Designing a helical minibinder against a beta-ketoacyl synthase III domain

A surface of leucine, methionine and phenylalanine side chains offers few hydrogen bonds to steer a partner, so a binder must find its place largely by shape. This was the problem posed by a site on the beta-ketoacyl-[acyl-carrier-protein] synthase III N-terminal domain-containing protein. All structures and binding effects described here were computed, and none came from experiment.

Target sequence: MTSDYEEVGIGSFACTFGDLECKPEDIPDFDALWQAVSPGTDFAVMGCATFRKMSGQAEEYVVDAIRRTLLGAVVSPQDIDHIVFATSDPTLALLSHDFAVRVLDAVGLVGCVPHVLSYQRCCSSLTALRYGRQLFSDPYVANVVVVGLDFTPDDRDRVRTYAVFGDAAASCLLTRRDPGRVRLVSSAIQVDVDGLRGRDSIMSRKKVADSALSSVLHASGRQLEQITKVFAANLHQPLTLFNAAAAGFQPDKLHFADTLSAYGHCGNCDWMINLVDYHERFGILPGELYLAQASAQGFYACGLLEGSVS

Starting binder, 71 residues: MSLIDQVIYILKLLIVASEDEEDKEFIIKIIDYFIGKSDDPEVIKEIKKKVLEVLENTDFKIDDEIKSKLK

Predicted complex (target, then binder):
């Protein structure tokens, strides 16, 4: 099916965070909000020190992330065949045609077909990556942008039982032109209908996650132990650590704590944020395996990524 | 300090969600994972003590092998 010279590379990852640095404790009525969502639990153990807030219009941050991706890849906007927008909340303005038109126009994405994925909540950008990869079944598709956006309009909605939400956009390029930073080896998006109805637990979430992980390892013929790092979801620290333990990962396999501390949970952008942070600190190495993770109520997603050979 | 609170937080969520004996072995695996984040013997000892206190105050039966791992 695939050939080495036609293999789709994924690279030029770019993140644009909200411009205002905020402390969760400074949210109006924070103590009451925290007690309502997690009574009897000390917020200090959750691992989020700050989050970023967008003071401008969300499309400005999306446009900035896309421009950084295109600049890093040295790709003209006119050469982008498709863009796949992803967001965790389908009620956000991202779903309006006017939003898509403004982004396409501002970047200069002439002839680019826009798509949006949102039903998978915080798993939407991994779904978008899988979807964007499939667009290359058309031999004329050369370049696809995947861009995630998540932001929380009302600060009082940032404090949840599972996370503190921060604002970000994250973008990458899928291309035939070069091997990129990584390639997508396999992926899985699993759904738990009871979880969608609010009837999940920490144990039922484990079962969905086990199913997804087993699927990507089986499809790729790879072993859990071959995974070098996990680009985890920026949930509250004990929950993210639980997810890793449940999957059988040693604690040093996770990369999330510093970005959780600085940015909180940026919804469907987290795995790209953690990939970028990891690469800047340590470097993604050719041939090494990495796991991108996303978790949401009723959904679990993972993508097995391999460092590209340059 | 914060590791102990994280462990107890997760333990209580797991106890409420637990339905069978397989879940009990899984809970101990998770506790061991969190304990493995510390190099301090006194922190590890205190975590094990608090975990046993929580387990003994529930209908959660643990066998002697599991108890020895927590001592």
């Amino acid at each position: 099916m695939t050939s080495d010279y036609e293999e789709v590379g994924i690279g030029s990852f770019a993140c644009t965070f909200g411009d205002l640095e905020c402390k969760p404790e400074d949210i109006p009525d924070f103590d009451a909000l925290w007690q309502a969502v997690s009574p009897g639990t000390d917020f200090a153990v959750m691992g989020c020190a700050t989050f970023r807030k967008m003071s401008g219009q969300a499309e400005e941050y999306v446009v900035d992330a896309i421009r950084r991706t295109l600049l890093g890849a040295v790709v003209s906007p006119q050469d982008i065949d498709h863009i796949v927008f992803a967001t965790s909340d389908p009620t956000l303005a991202l779903l309006s045609h006017d939003f898509a038109v403004r982004v396409l126009d501002a970047v200069g994405l002439v002839g680019c077909v826009p798509h949006v994925l949102s039903y998978q909540r915080c798993c939407s950008s991994l779904t978008a990556l899988r979807y964007g990869r499939q667009l290359f079944s058309d031999p004329y598709v050369a370049n696809v942008v995947v861009v995630g956006l998540d932001f929380t309009p009302d600060d009082r909605d940032r404090v949840r039982t599972y996370a503190v939400f921060g604002d970000a956009a994250a973008s990458c390029l899928l291309t035939r032109r070069d091997p990129g930073r990584v390639r997508l080896v396999s992926s899985a998006i699993q759904v738990d209908v009871d979880g969608l109805r609010g009837r999940d637990s920490i144990m039922s979430r484990k079962k969905v996650a086990d199913s997804a992980l087993s699927s990507v390892l089986h499809a790729s013929g790879r072993q859990l132990e071959q995974i070098t790092k996990v680009f985890a979801a920026n949930l509250h620290q004990p929950l993210t650590l639980f997810n890793a333990a449940a999957a059988g990962f040693q604690p040093d396999k996770l990369h999330f704590a510093d970005t959780l501390s600085a940015y909180g949970h940026c919804g469907n952008c987290d795995w790209m944020i953690n990939l970028v942070d990891y690469h800047e600190r340590f470097g993604i190495l050719p041939g090494e395996l990495y796991l991108a993770q996303a978790s949401a109520q009723g959904f679990y997603a993972c993508g097995l990524l391999e460092g590209s050979v340059s | 300090m914060s590791l102990i609170d994280q462990v107890i937080y997760i333990l209580k969520l797991l106890i409420v969600a637990s339905e069978d004996e397989e879940d009990k072995e899984f809970i101990i695996k998770i506790i061991d994972y969190f304990i493995g984040k510390s190099d301090d013997p006194e922190v590890i000892k205190e975590i094990k003590k608090k975990v046993l206190e929580v387990l003994e105050n529930t209908d959660f039966k643990i066998d002697d092998e599991i108890k020895s791992k927590l001592k």

The binder's first two helices lay against the target. Helix 1 reached target V45, M46, P238 and L239, helix 2 ran along target K206, L241, A245 and P251, and both touched target M203 and F242.

1. The mutant I10L, I15A, A17L, I62V had far lower predicted affinity than the starting design. In helix 1, I10 had rested on target P238, L239 and F242, and A17 on target M203; I15 and I62 had no lasting target contact. Leucine branches differently from isoleucine and is much larger than alanine, so the fit may have suffered, but the mutant could not be placed reliably.

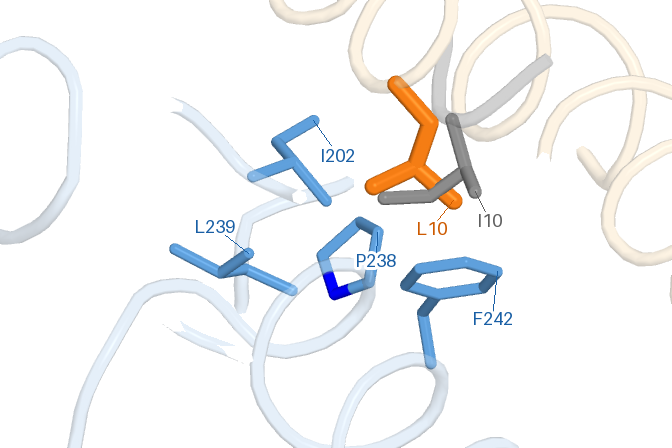
I10L near target I202, P238, L239 and F242, with the old side chain gray, the new one orange and target residues blue. Here and below, any dashes link polar atoms that lie close in one sampled model; the discussion ignores those that don't recur across predictions.

2. L11T was predicted to destabilize the complex greatly. L11, in helix 1, had made no regular contact with the target, and the mutant's position was uncertain, so contacts offered no explanation.

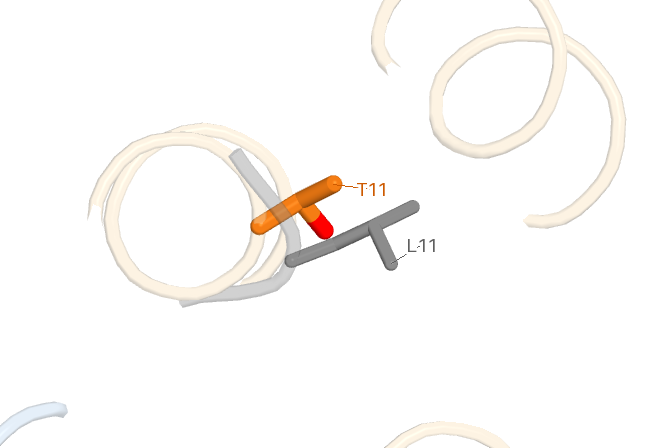
L11T, with no target residue near enough to draw.

3. With Q6N, I30L, I31L and K50R, predicted affinity was much lower, and no dependable binding mode emerged. Q6, in helix 1, had hydrogen-bonded to the backbone of target V45, a reach that the shorter asparagine might not manage. I30, in helix 2, had lain against target F242 and A245, while I31 and K50 were outside the interface. No single mutation could be blamed.

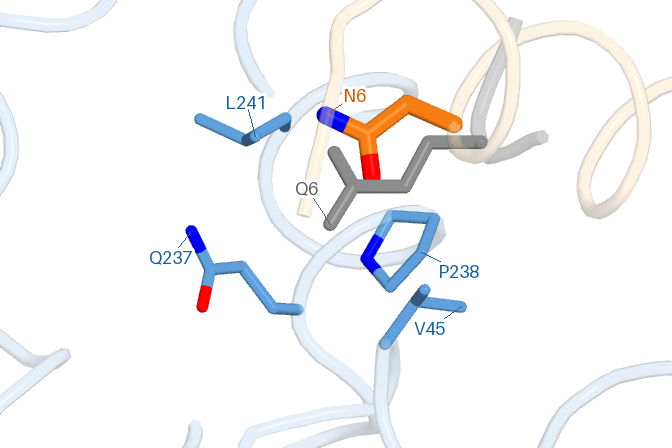
Q6N beside target V45, Q237, P238 and L241.

4. F60Y gave lower predicted affinity. It added a hydroxyl to a loop residue that had not engaged the target. The mutant's placement was unclear, as was the cause of the loss.

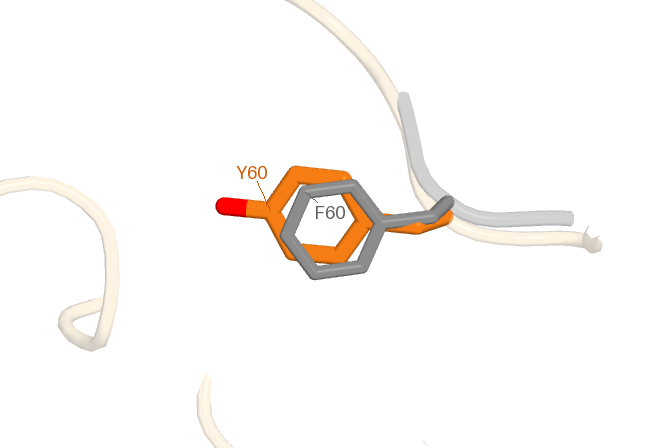
F60Y overlaid on the earlier pose, with no target residue close by.

5. Together, I10L, A17L, I28L and Y33F were predicted to destabilize the complex. Y33, in helix 2, had covered target L241, A245, Q250 and P251, and phenylalanine kept its ring without the hydroxyl. I28 had no persistent target contact. Without a trustworthy model, these effects could not be separated from those of the leucines in helix 1.

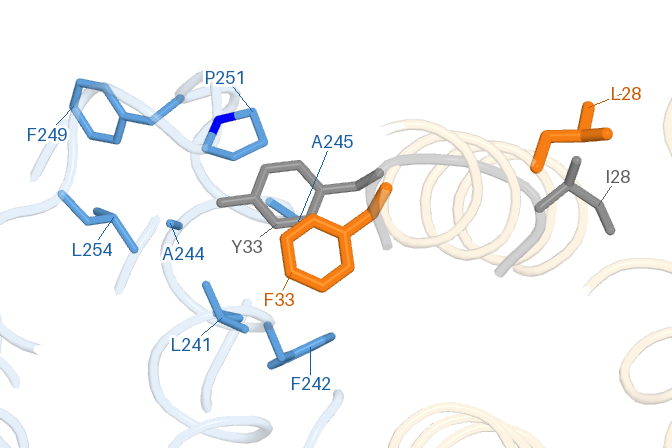
Y33F and I28L overlaid on the earlier pose, near target L241, A245 and P251.

6. Predicted affinity was lower for L14N. In helix 1, L14 had nestled among target I202, M203 and F242. A polar amide there would probably shed water without finding hydrogen-bond partners, although the mutant's arrangement was too uncertain to confirm this.

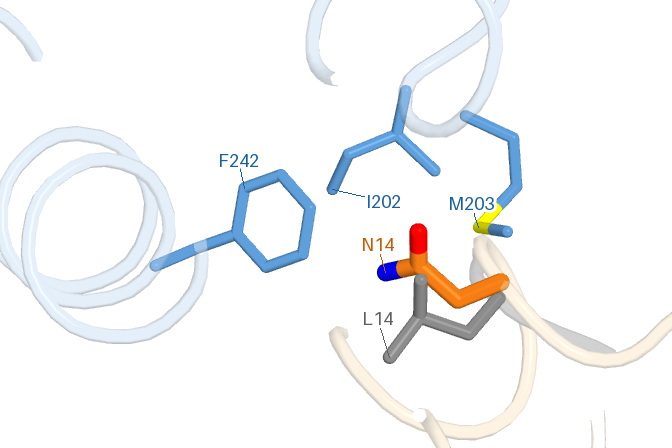
L14N overlaid on the earlier pose, facing target I202, M203 and F242.

7. The combination I10L, A17L, Y33F, I35E was predicted to destabilize the complex severely and could not be positioned with confidence. I35, in helix 2, had not held any target residue, but a charge there might have disturbed the binder's own fold. Every mutant pairing I10L with A17L had now lost ground, though neither mutation had been tested alone.

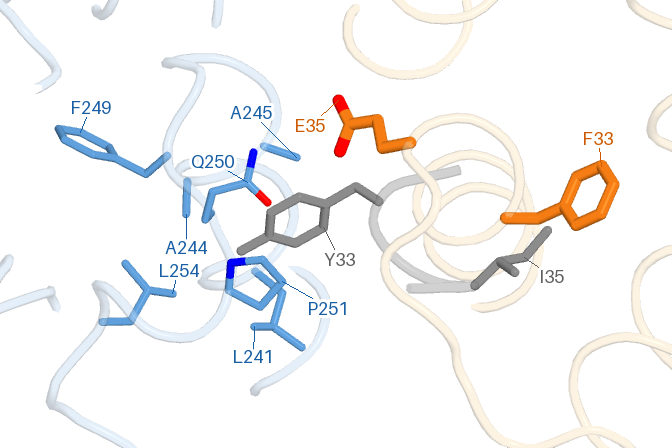
Y33F and I35E overlaid on the earlier pose, with target L241, A245, Q250 and P251.

8. For Q6Y, F26I, Y33G and K37F, predicted affinity was far lower. In helix 2, F26 had spanned target M203, K206, F242 and A246, and K37 had leaned on target L241 and P251. Isoleucine offers less surface than phenylalanine, glycine tends to loosen helices, and the new rings at 6 and 37 needed room. Any of these could have mattered, since no clear pose was found. The starting design remained the best design so far.

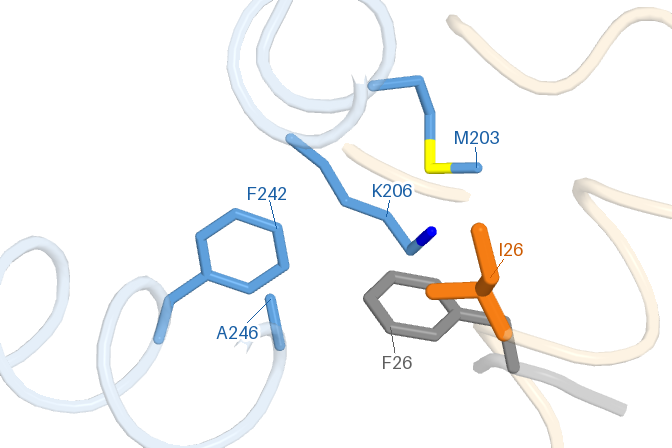
F26I overlaid on the earlier pose, among target M203, K206, F242 and A246.

9. Y33Q was predicted to stabilize the complex greatly and became the best design so far. Where tyrosine had covered target L241, A245, Q250 and P251, glutamine only grazed A245, and the binder shifted. Binder M1 gained contact with target Q237 and P238, and Q6 now hydrogen-bonded to the backbone of P238. Binder Y9 left target T41 and M46, and I10 left P238. The ring may have held the binder in a poorer position, which a flexible, helix-friendly glutamine allowed it to leave.

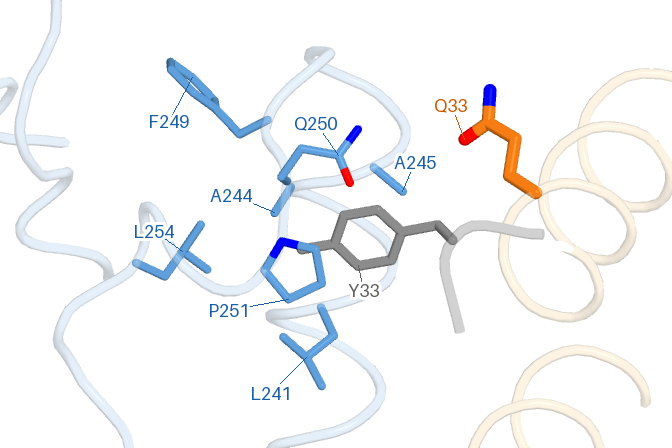
Y33Q beside target L241, A245, Q250 and P251.

10. Added to the Y33Q design, I10V gave much lower predicted affinity and no well-defined complex. I10 had been pressing on target F242. Valine is one carbon smaller and may have left a gap beside that ring.

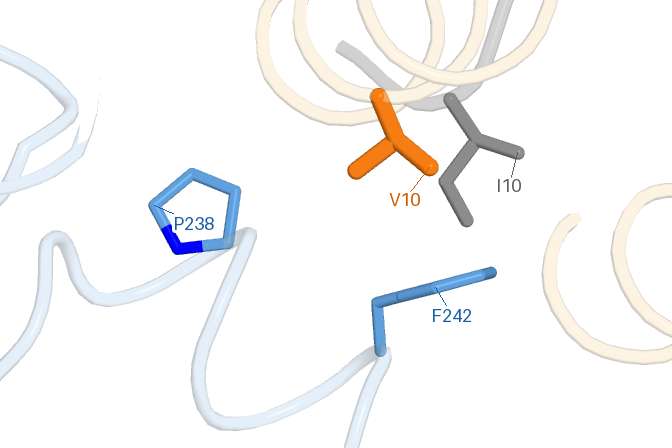
I10V near target P238 and F242.

11. D5L, E22W, F26P and Q33W were jointly predicted to destabilize the complex sharply, leaving its geometry unresolved. Binder D5 had touched target V45, E22 had touched target M203, and F26 had stretched from target I202 to A246. Proline removed that broad ring and probably disrupted helix 2, but the added tryptophans could also have crowded the interface.

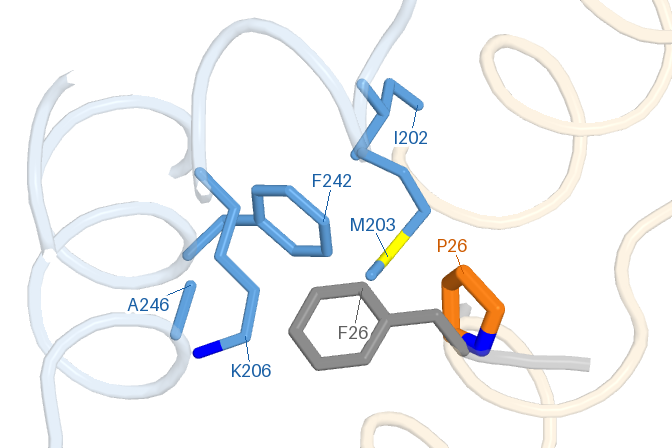
F26P overlaid on the earlier pose, with target I202, M203, K206, F242 and A246.

12. The mutant Q6L, K12Q, L13Y, E22K had lower predicted affinity. Binder L6 kept contact with target P238 and L241 but could not make glutamine's hydrogen bond. K12 had hydrogen-bonded to target T41, whereas Q12 merely brushed G40. Y13 traded leucine's contact with target F242 for S38 and T161, including a backbone hydrogen bond to the latter, and K22 let go of target M203. Elsewhere, binder L14 and I27 reached F242 and Y9 regained M46, while F34 lost L241 and K37 lost P251. The gains apparently did not repay the losses.

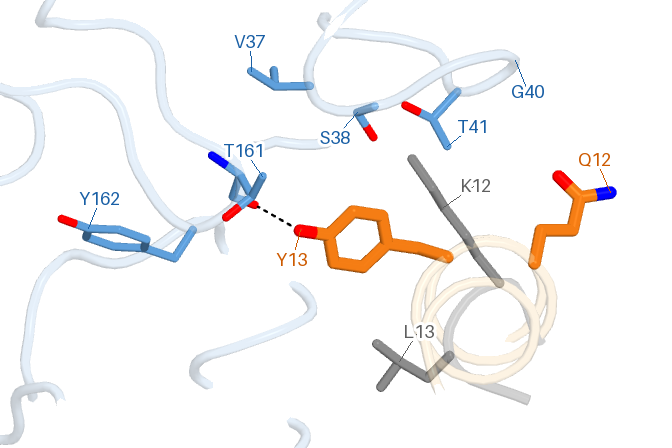
L13Y and K12Q near target S38, G40, T41 and T161, with the old binder overlaid on the new pose.

13. Q6I alone was predicted to destabilize the complex. Isoleucine stayed against target L241 but lost both the packing on P238 and the hydrogen bond to its backbone. Binder Y9 picked up target M46 and I27 picked up F242, yet the amide's interactions seemed to be worth more in this setting.

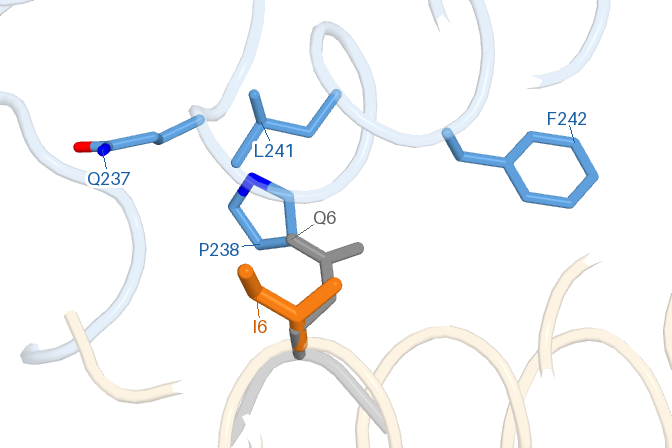
Q6I beside target Q237, P238, L241 and F242.

14. Predicted affinity was far lower with D5M, L13W, D23W and F26T, and the mutant's location was in doubt. D23, in helix 2, had hydrogen-bonded to the backbone of target I202 and M203, where tryptophan could not stand in for a carboxylate. Threonine was much smaller than the F26 ring, and the contacts of D5 with target V45 and L13 with target F242 were also put at risk.

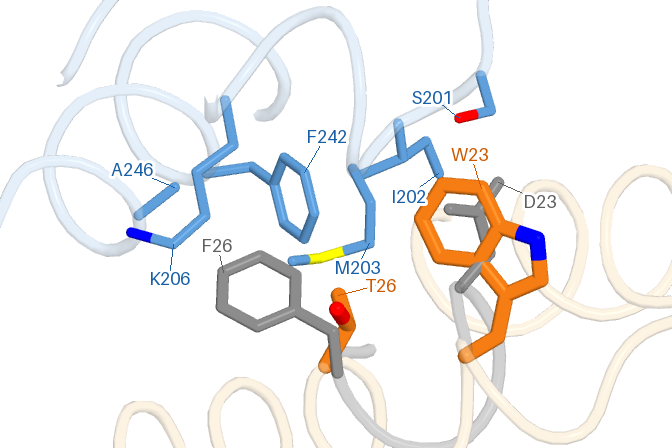
D23W and F26T overlaid on the earlier pose, near target I202, M203, K206 and F242.

15. Q6I, I10F, L11T and L70I together gave higher predicted affinity, and this mutant became the best design so far. Binder I6 again kept only target L241, F10 took over the contact with target F242, and T11 and I70 (helix 4) stayed clear of the target. Binder Y9 and I27 made the same gains as with Q6I alone, and F34 reached target P251. Better filling beside F242 by an aromatic ring was plausible, but I10F was never isolated. Q6I and L11T had each been unfavorable alone in earlier designs, so context may have mattered.

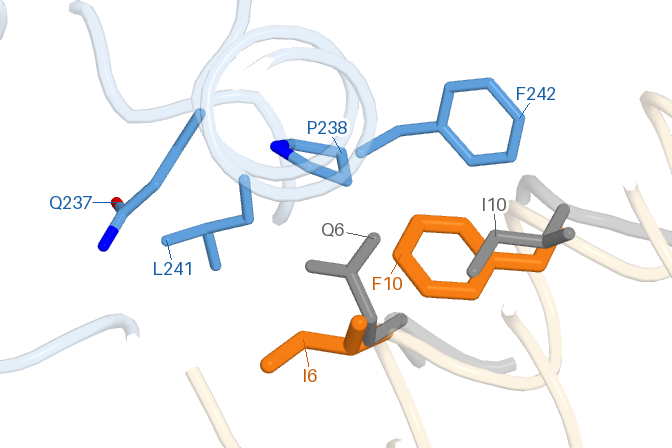
Q6I and I10F with target Q237, P238, L241 and F242.

16. Y9L, K12H, L13V and I30N were predicted to destabilize the complex heavily, with no credible placement. Binder Y9 had covered target M46, P238 and L239, K12 had hydrogen-bonded to the backbone of target G40, and L13 and I30 had both met target F242. Shorter side chains in helix 1 and a polar one at 30 may have stripped away much of this packing.

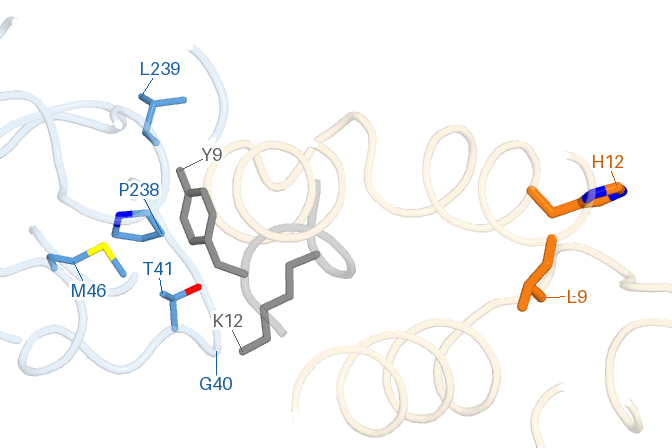
Y9L and K12H overlaid on the earlier pose, near target G40, M46, P238 and L239.

The best design overall was mutant 15, carrying Q6I, I10F, L11T, Y33Q and L70I. Its predicted affinity was far higher than that of the starting design, and its interface was modelled with confidence.

Final sequence: MSLIDIVIYFTKLLIVASEDEEDKEFIIKIIDQFIGKSDDPEVIKEIKKKVLEVLENTDFKIDDEIKSKIK

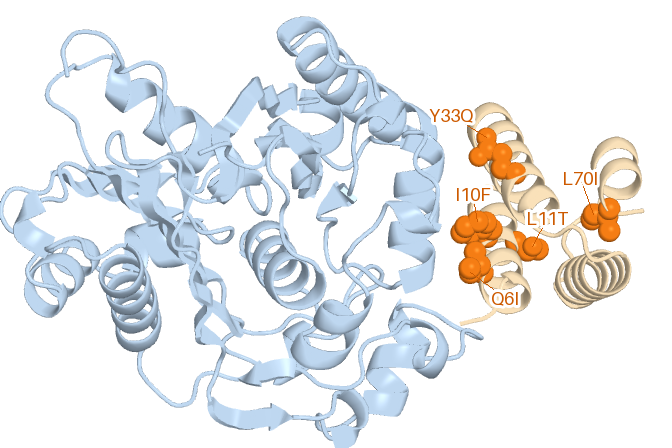
The final complex, with the target pale blue, the binder pale orange and side chains that differ from the start as orange spheres.

The predictions favored a hydrophobic cluster around target F242, supplied by binder F10, L13, F26, I27 and I30. Broad rings at 9 and 26 covered the target's M46/P238/L239 and I202/M203/A246 patches, with M1, I6 and F34 extending the nonpolar contact. Polar groups served at the rim: K12 and D23 bonded to target backbone, and K37 to target Q250. Position 33 did better with glutamine than with tyrosine, despite making less contact. The clearest things to avoid were a smaller side chain at 10 and, in the starting pose, a polar one at 14. Replacing F26 or D23 also looked risky, though those mutations were only tried in combination.